Redesigning a minibinder for an acyltransferase

The target is an acyltransferase, or possibly one domain of it, from unclassified Candidatus Micrarchaeota.

Target sequence: MFISASRYAPSLALKRFLLRMTGMKVGKDAAVGLMAMFDVFYPELIELGENCIIGYNVTILAHEFLRDGLRTGKTIVGKDAMVGANATVLAGVEIGDGAVVSAASLVDGDVPADSFAKGNPMQVLKRAEYFNK

Starting binder sequence: SAQHFNKEEEVQLNRILSIIQRVLGLSDENVELLRSVAGKALIENISGMSDKEAEAFVEKQRDSFAEFLDAVRQDLKQGMTKAELAEMVKNN

Predicted structure:
Amino acid sequence: MFISASRYAPSLALKRFLLRMTGMKVGKDAAVGLMAMFDVFYPELIELGENCIIGYNVTILAHEFLRDGLRTGKTIVGKDAMVGANATVLAGVEIGDGAVVSAASLVDGDVPADSFAKGNPMQVLKRAEYFNK
Amino acid sequence: SAQHFNKEEEVQLNRILSIIQRVLGLSDENVELLRSVAGKALIENISGMSDKEAEAFVEKQRDSFAEFLDAVRQDLKQGMTKAELAEMVKNN
Repeated sequence: MFISASRYAPSLALKRFLLRMTGMKVGKDAAVGLMAMFDVFYPELIELGENCIIGYNVTILAHEFLRDGLRTGKTIVGKDAMVGANATVLAGVEIGDGAVVSAASLVDGDVPADSFAKGNPMQVLKRAEYFNK
Repeated sequence: SAQHFNKEEEVQLNRILSIIQRVLGLSDENVELLRSVAGKALIENISGMSDKEAEAFVEKQRDSFAEFLDAVRQDLKQGMTKAELAEMVKNN
């Protein structure tokens, strides 16, 4: 169903511009899918790495409202990382360079570089082990 | 049709575009592209800044503005209208 990235180039560049206007750090060639939702209150605490892919309907947060206060955290998607459609990334999580988050995952902790994360609760596997099966 | 602005929005947008034009050295044509395609987004994200804050922000975003304008010009060459581009920007 996905066609080459060149078909989305105009809308991807416009999307990067709009996100950058919020104060978010958005790396070169980052591709943000339709319906992706970013923290409304603290977009400047979100960093999207160069050439990363943010899937359809992904949610990336940088804050939590708690009964006794507000907690914020810098949320980072690494260079060349891929966040699968419908995943939720909680505040303060670092997704390492080249990491892959499976669709519909809850990312409630850091994902090491070049690893694979899936599910709720989240499980982390080595990327080579997952893709070699 | 292009984006529409009420009087308060027009005042803020004219202020914002004047800052952008001065800081980046943009032609009047490029300023009108920003107004037509991104005016609502500029108001939403920049109108709350002081002039000094806006100037610093715009300078930091110099490459982003250049990338945006290049993308808009390419899309217009490909036959998209300013109204279509404004709608894409609005829906983000």

All structures and binding outcomes here are computed predictions, not measurements.

The first variant changed the binder's glutamine 61 to asparagine and valine 72 to leucine. Gln61 lay against the target's Met21, while Val72 only grazed its Leu14. The modelled interaction got weaker, and the variant had no reliable bound structure. The shorter asparagine may have fallen short of Met21, or leucine may have crowded its neighbours. The starting design stayed.

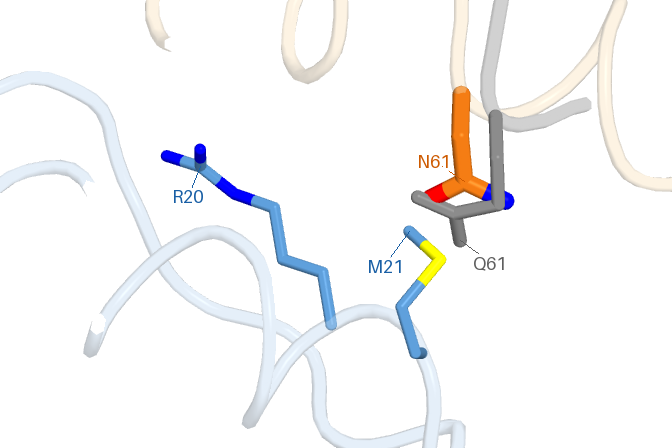
Glutamine 61 to asparagine near Arg20 and Met21, with the old side chain gray, the new one orange and target residues blue. Here and below, any dashes link polar atoms that lie close in one sampled model; the description keeps to bonds found in a majority of the models.

Next came asparagine 30 to aspartate and aspartate 75 to tyrosine. Asn30 had no consistent contact with the target, and Asp75 rested on the target's Pro10. This pair was predicted to strengthen binding greatly and became the best design so far.

Tyr75 hydrogen-bonded to the target's backbone at Arg7 and Ser11 and packed against Pro10, Ser11 and Leu14. The binder's Ser64 also gained a hydrogen bond to the target's Arg20, and its Ala71 settled against Pro10 and Leu14. Tyrosine offers both a ring for nonpolar packing and a hydroxyl for hydrogen bonding. Since Asp30 remained out of contact, it is the likelier contributor, though neither change was tried alone.

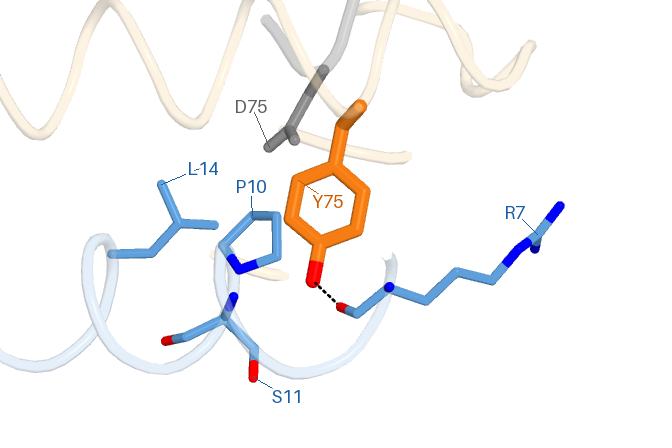
Aspartate 75 to tyrosine, with the target's Arg7, Pro10, Ser11 and Leu14.

On that design, a variant changed glutamate 67 to methionine and glutamine 78 to leucine. Glu67 formed salt bridges with the target's Arg16 and Arg20 and touched Ala13, while Gln78 hydrogen-bonded to the backbone of its Ser6. The result was expected to be a much weaker binder, with no dependable placement on the target. Neither nonpolar replacement can supply those polar interactions, which probably explains the loss.

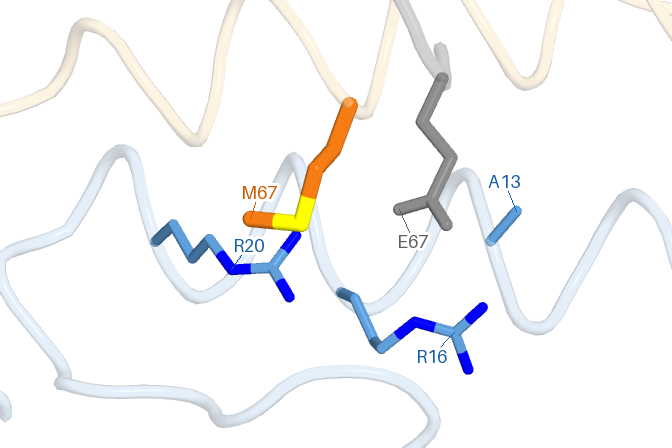
Glutamate 67 to methionine, with the target's Ala13, Arg16 and Arg20.

In the binder's second helix, alanine 38 to proline was paired with alanine 41 to valine. The alanines only brushed the target's Phe17 and Leu18, respectively. The modelled interaction got stronger, and both changes joined Asp30 and Tyr75 in the best design so far. Pro38 now packed against Phe17, and Val41 against Leu18 and Met21. A little extra hydrocarbon seems to have closed gaps over this greasy patch.

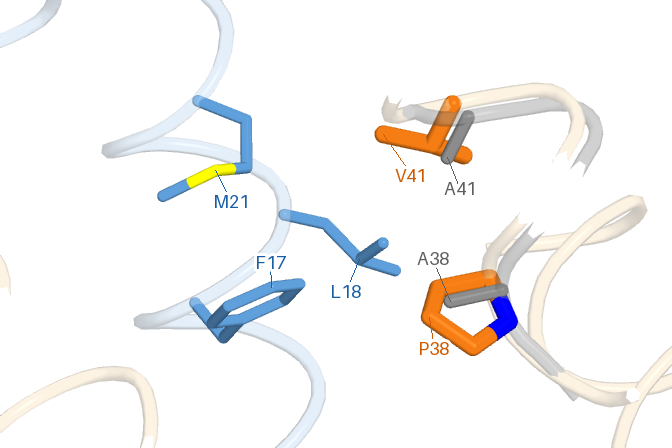
Alanine 41 to valine and alanine 38 to proline, with the target's Phe17, Leu18 and Met21.

The following variant changed proline 38 to methionine and phenylalanine 65 to methionine. Both original residues lay against the target's Phe17, and Phe65 also met Met21. Predicted binding weakened sharply, leaving the bound arrangement uncertain. Two rigid rings had given way to flexible chains, which may have defined the surface less well. Both rings stayed.

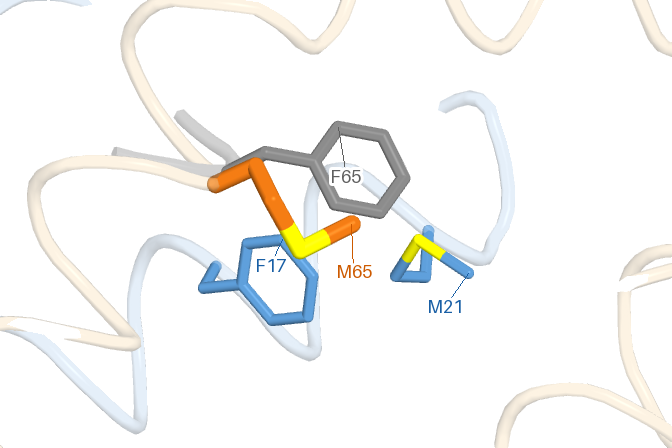
Phenylalanine 65 to methionine, with the target's Phe17 and Met21.

Tyrosine 75 to lysine was tried alone. The tyrosine hydrogen-bonded to the target's Arg7 and Ser11 backbone and packed on those residues, Pro10 and Leu14. The modelled interaction became much weaker. Lysine kept only the Arg7 hydrogen bond and the Pro10 contact, while the binder's Gln74 lost Pro10 and its Gln78 lost Ser6. A slender, charged chain apparently cannot replace the broad ring, which may also steady neighbouring contacts.

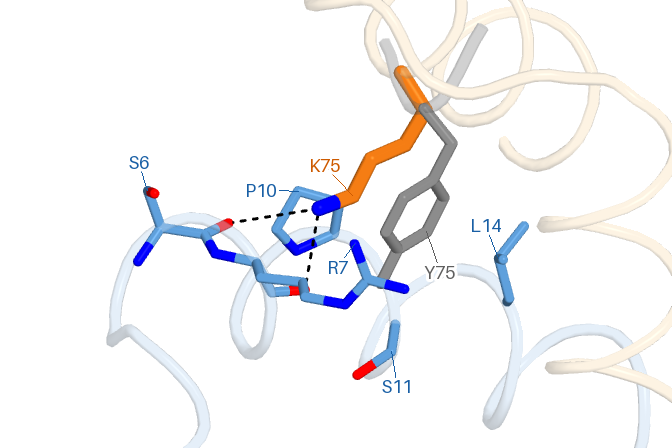
Tyrosine 75 to lysine, with the target's Ser6, Arg7, Pro10, Ser11 and Leu14.

Another variant combined phenylalanine 68 to glutamine with glutamine 78 to asparagine. Phe68 covered the target's Leu14 and Phe17, and Gln78 bonded to its Ser6 backbone. The pair was predicted to weaken binding greatly, and no trustworthy complex emerged. A polar amide is probably a poor partner for those hydrophobic residues, and the shorter asparagine may not reach Ser6.

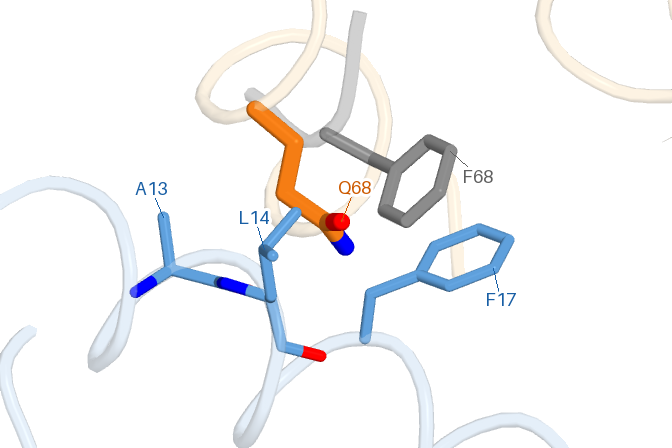
Phenylalanine 68 to glutamine, laid onto the earlier design's pose, with the target's Ala13, Leu14 and Phe17.

Valine 41 to alanine came next, with glutamate 67 to histidine. Val41 sat against the target's Leu18 and Met21, while Glu67 paired with Arg16 and Arg20 and touched Ala13. This was expected to be a far weaker binder. Ala41 merely skimmed Leu18, and His67 only grazed Ala13, with both salt bridges gone. Lost packing and lost charge pairing could each have contributed.

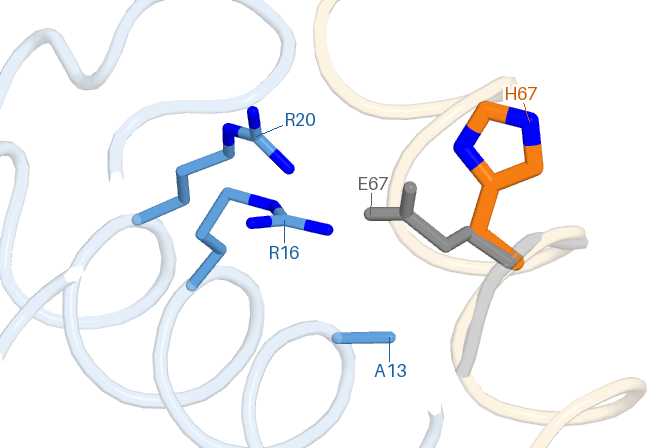
Glutamate 67 to histidine, with the target's Ala13, Arg16 and Arg20.

Leucine 42 to valine was then paired with asparagine 92 to aspartate. Leu42 lightly touched the target's Phe17 and Met21. Asn92, at the binder's tip, packed against the target's Lys15 and Leu18 and made a backbone hydrogen bond to Lys15. The modelled interaction got much weaker.

Asp92 kept that bond and gained a salt bridge to Lys15, but lost the packing. Val42 made no lasting contact, and the binder's Val41 lost Met21. An exposed salt bridge competes with water and may have been poor compensation.

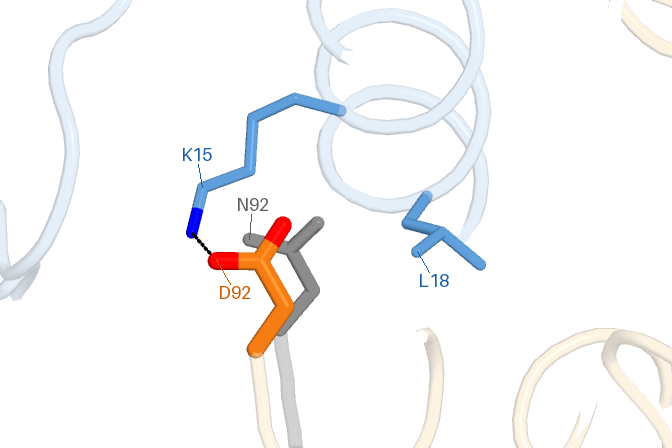
Asparagine 92 to aspartate, with the target's Lys15 and Leu18.

The next changes were leucine 42 to glutamate and alanine 71 to tyrosine. Leu42 brushed the target's Phe17 and Met21, and Ala71 nestled against Pro10 and Leu14. Predicted binding fell steeply, with no convincing docked structure. Glutamate would bring charge beside a hydrophobic patch, and tyrosine may be too large where a methyl group already made contact.

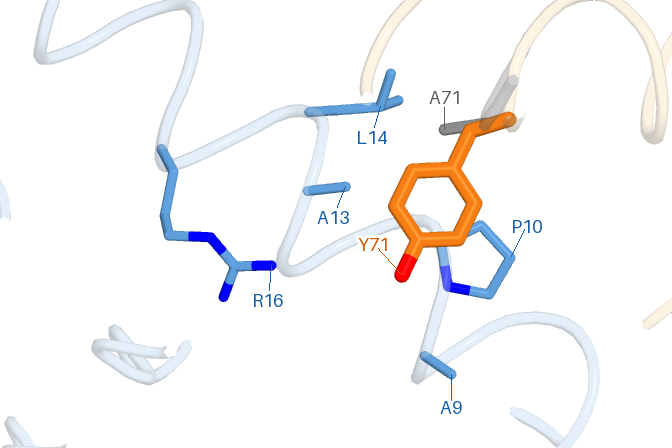
Alanine 71 to tyrosine, laid onto the earlier design's pose, with the target's Ala9, Pro10, Ala13, Leu14 and Arg16.

Still on the same design, a variant changed valine 41 to leucine and phenylalanine 65 to tryptophan. Both original residues touched the target's Met21, with Val41 also on Leu18 and Phe65 on Phe17. The variant was expected to be a much weaker binder. Trp65 kept both partners, but Leu41 lost Leu18. The binder's Gln61 also lost Met21 and its Val89 lost Leu18, suggesting that the added bulk pushed the surfaces apart.

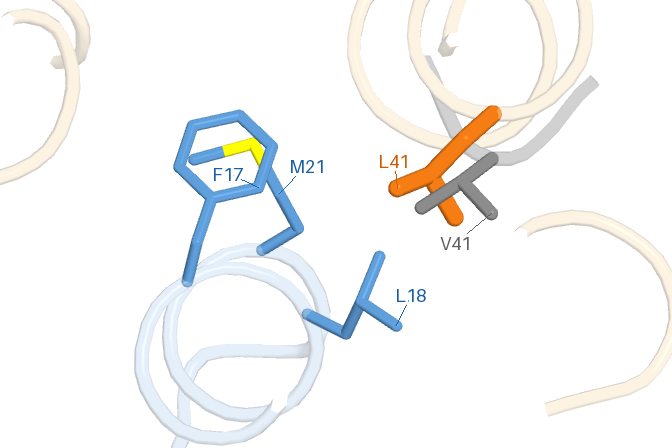
Valine 41 to leucine, with the target's Phe17, Leu18 and Met21.

Proline 38 to tyrosine was a single change, at a residue resting on the target's Phe17. It was predicted to weaken binding greatly, and the complex could not be modelled with confidence. Alanine and proline had both been accommodated here, whereas the methionine and tyrosine variants were not, so space may be limited.

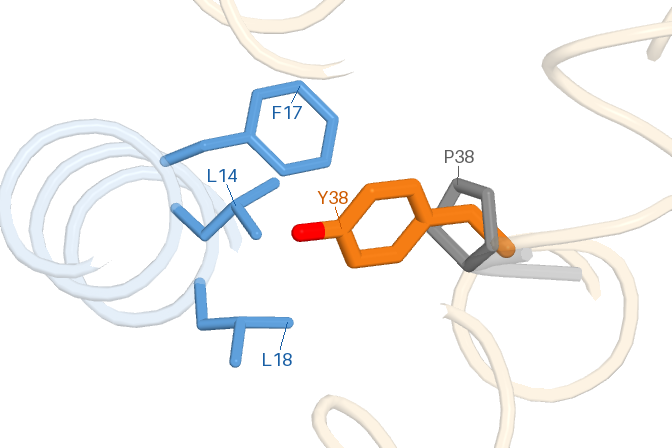
Proline 38 to tyrosine, with the target's Leu14, Phe17 and Leu18.

Phenylalanine 65 to tyrosine was combined with methionine 88 to arginine. Phe65 lay on the target's Phe17 and Met21, while Met88 by now only skimmed Leu14. The modelled interaction got weaker. Tyr65 kept the same partners and Arg88 grazed Ser11 and Leu14, but the binder's Tyr75 stopped packing on Arg7 and its Gln78 lost the Ser6 bond. Arginine may be unwelcome on this positively charged face, though the added hydroxyl could also be responsible.

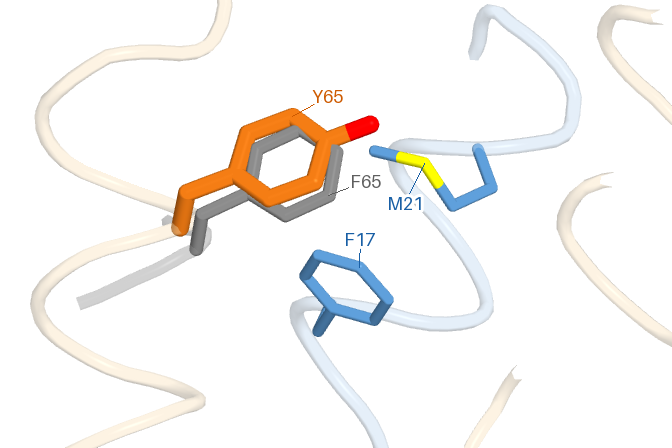
Phenylalanine 65 to tyrosine, with the target's Phe17 and Met21.

Then came glutamine 61 to methionine and serine 64 to arginine. Gln61 touched the target's Met21, and Ser64 hydrogen-bonded to its Arg20. The pair was expected to make a far weaker binder and gave no reliable binding position. Placing one arginine opposite another invites repulsion and crowding, but the methionine's share is unknown.

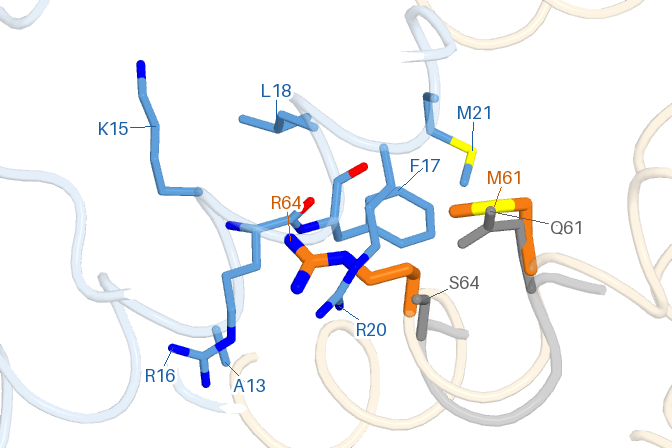
Serine 64 to arginine and glutamine 61 to methionine, laid onto the earlier design's pose, with target residues including Arg16, Phe17, Arg20 and Met21.

Glutamine 61 to methionine was also tried with leucine 42 to glycine. Both original residues touched the target's Met21, Leu42 only lightly, as it did Phe17. Predicted binding dropped greatly, again without a credible complex. Glycine removes the side chain and tends to destabilize helices, although Met61, shared with the previous variant, is also a suspect.

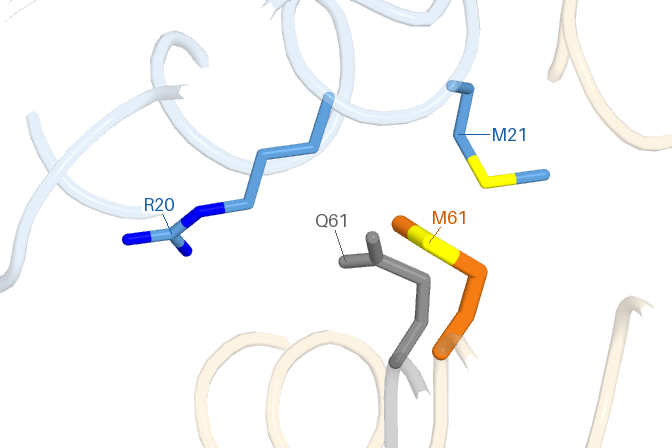
Glutamine 61 to methionine, with the target's Arg20 and Met21.

Another pair was leucine 42 to methionine and phenylalanine 68 to leucine. Leu42 grazed the target's Phe17 and Met21, and Phe68 packed against Leu14 and Phe17. The modelled interaction weakened. Met42 had no consistent contact, while Leu68 kept both partners. Leucine preserves the hydrophobic character at 68 but may cover less surface than the ring.

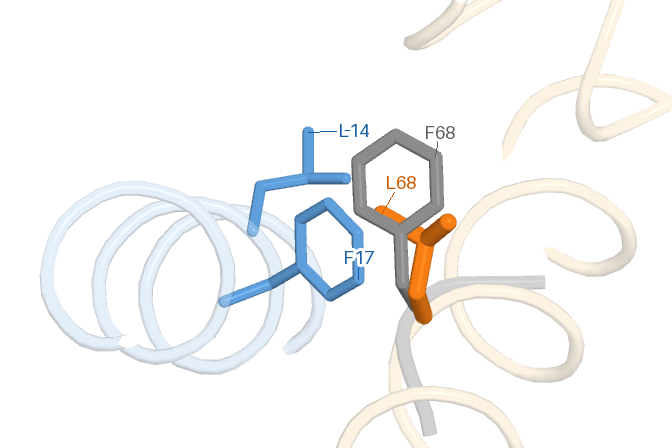
Phenylalanine 68 to leucine, with the target's Leu14 and Phe17.

Alanine 71 to glutamate was tested alone, where the methyl group met the target's Pro10 and Leu14. It was predicted to weaken binding. Glu71 hydrogen-bonded to Ser11 and packed against Ser11, Ala13 and Leu14, but left Pro10. The binder gained contacts with the target's Tyr8 and Ala9, while its Tyr75 lost Arg7 and its Gln74 lost Pro10. As the tyrosine variant also suggested, a larger residue here seems to disturb a close fit.

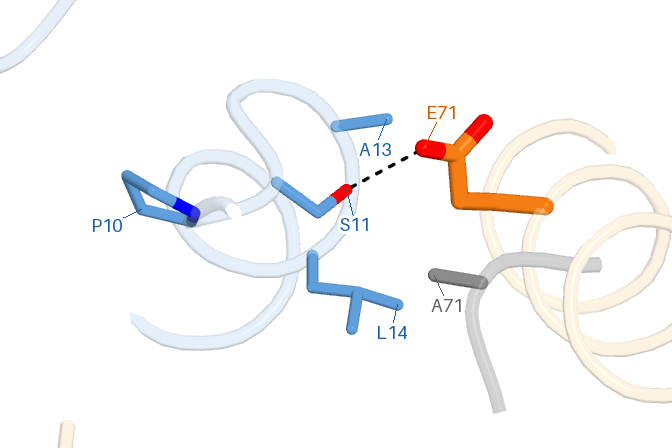
Alanine 71 to glutamate, with the target's Pro10, Ser11, Ala13 and Leu14.

Serine 64 to alanine replaced a residue that hydrogen-bonded to the target's Arg20. The modelled interaction was essentially unchanged, and serine was kept. Ala64 only brushed Phe17 and Arg20. The hydrogen bond apparently added little, perhaps because the binder's Glu67 already engaged that arginine.

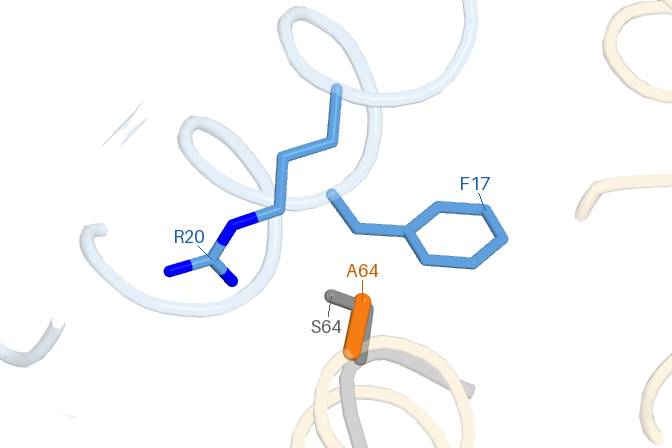
Serine 64 to alanine, with the target's Phe17 and Arg20.

Asparagine 92 to methionine altered the residue lying against the target's Lys15 and Leu18, with a backbone hydrogen bond to Lys15. This variant was expected to be a stronger binder and was carried forward. Met92 kept all those contacts and added Ser11 and Leu14. Its long nonpolar chain probably suits the leucines and the hydrocarbon stem of Lys15, packing that aspartate had given up.

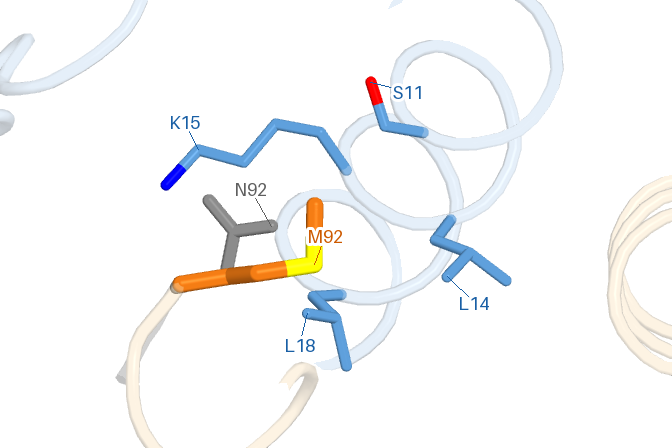
Asparagine 92 to methionine, with the target's Ser11, Leu14, Lys15 and Leu18.

That variant was the best overall, carrying Asp30, Pro38, Val41, Tyr75 and Met92. It had a confidently modelled interface and was predicted to bind much more strongly than the starting design.

Final binder sequence: SAQHFNKEEEVQLNRILSIIQRVLGLSDEDVELLRSVPGKVLIENISGMSDKEAEAFVEKQRDSFAEFLDAVRQYLKQGMTKAELAEMVKNM

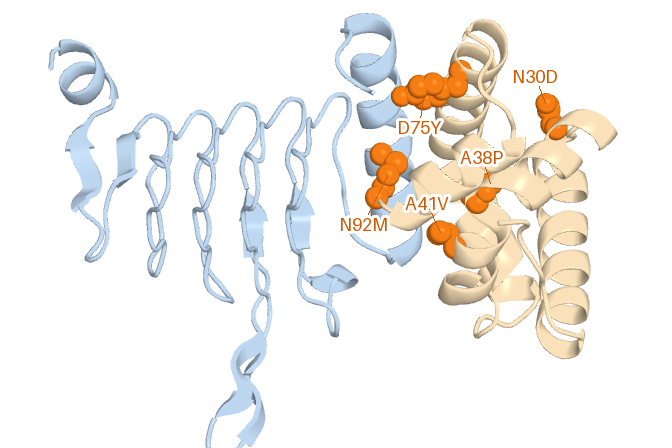
The final complex, with the target pale blue, the binder pale orange and side chains that differ from the start as orange spheres.

The predictions favor a binder that closely covers the target's hydrophobic strip of Pro10, Leu14, Phe17, Leu18 and Met21. On the binder, that means phenylalanines at 65 and 68, valine at 41, leucine at 42, compact residues at 38 and 71, and methionine at 92. Around the strip, they favor Tyr75 for packing and backbone hydrogen bonds, Glu67 opposite the target's Arg16 and Arg20, Gln61 against its Met21, and Gln78 reaching its Ser6. Either serine or alanine serves at 64.

They disfavor bulky residues at 38 and 71, added positive charge facing the target's arginines, and trading nonpolar packing for a new polar bond. The evidence is clearest at 38, 64, 71, 75 and 92, where single changes were tried, while the other preferences rest on paired changes.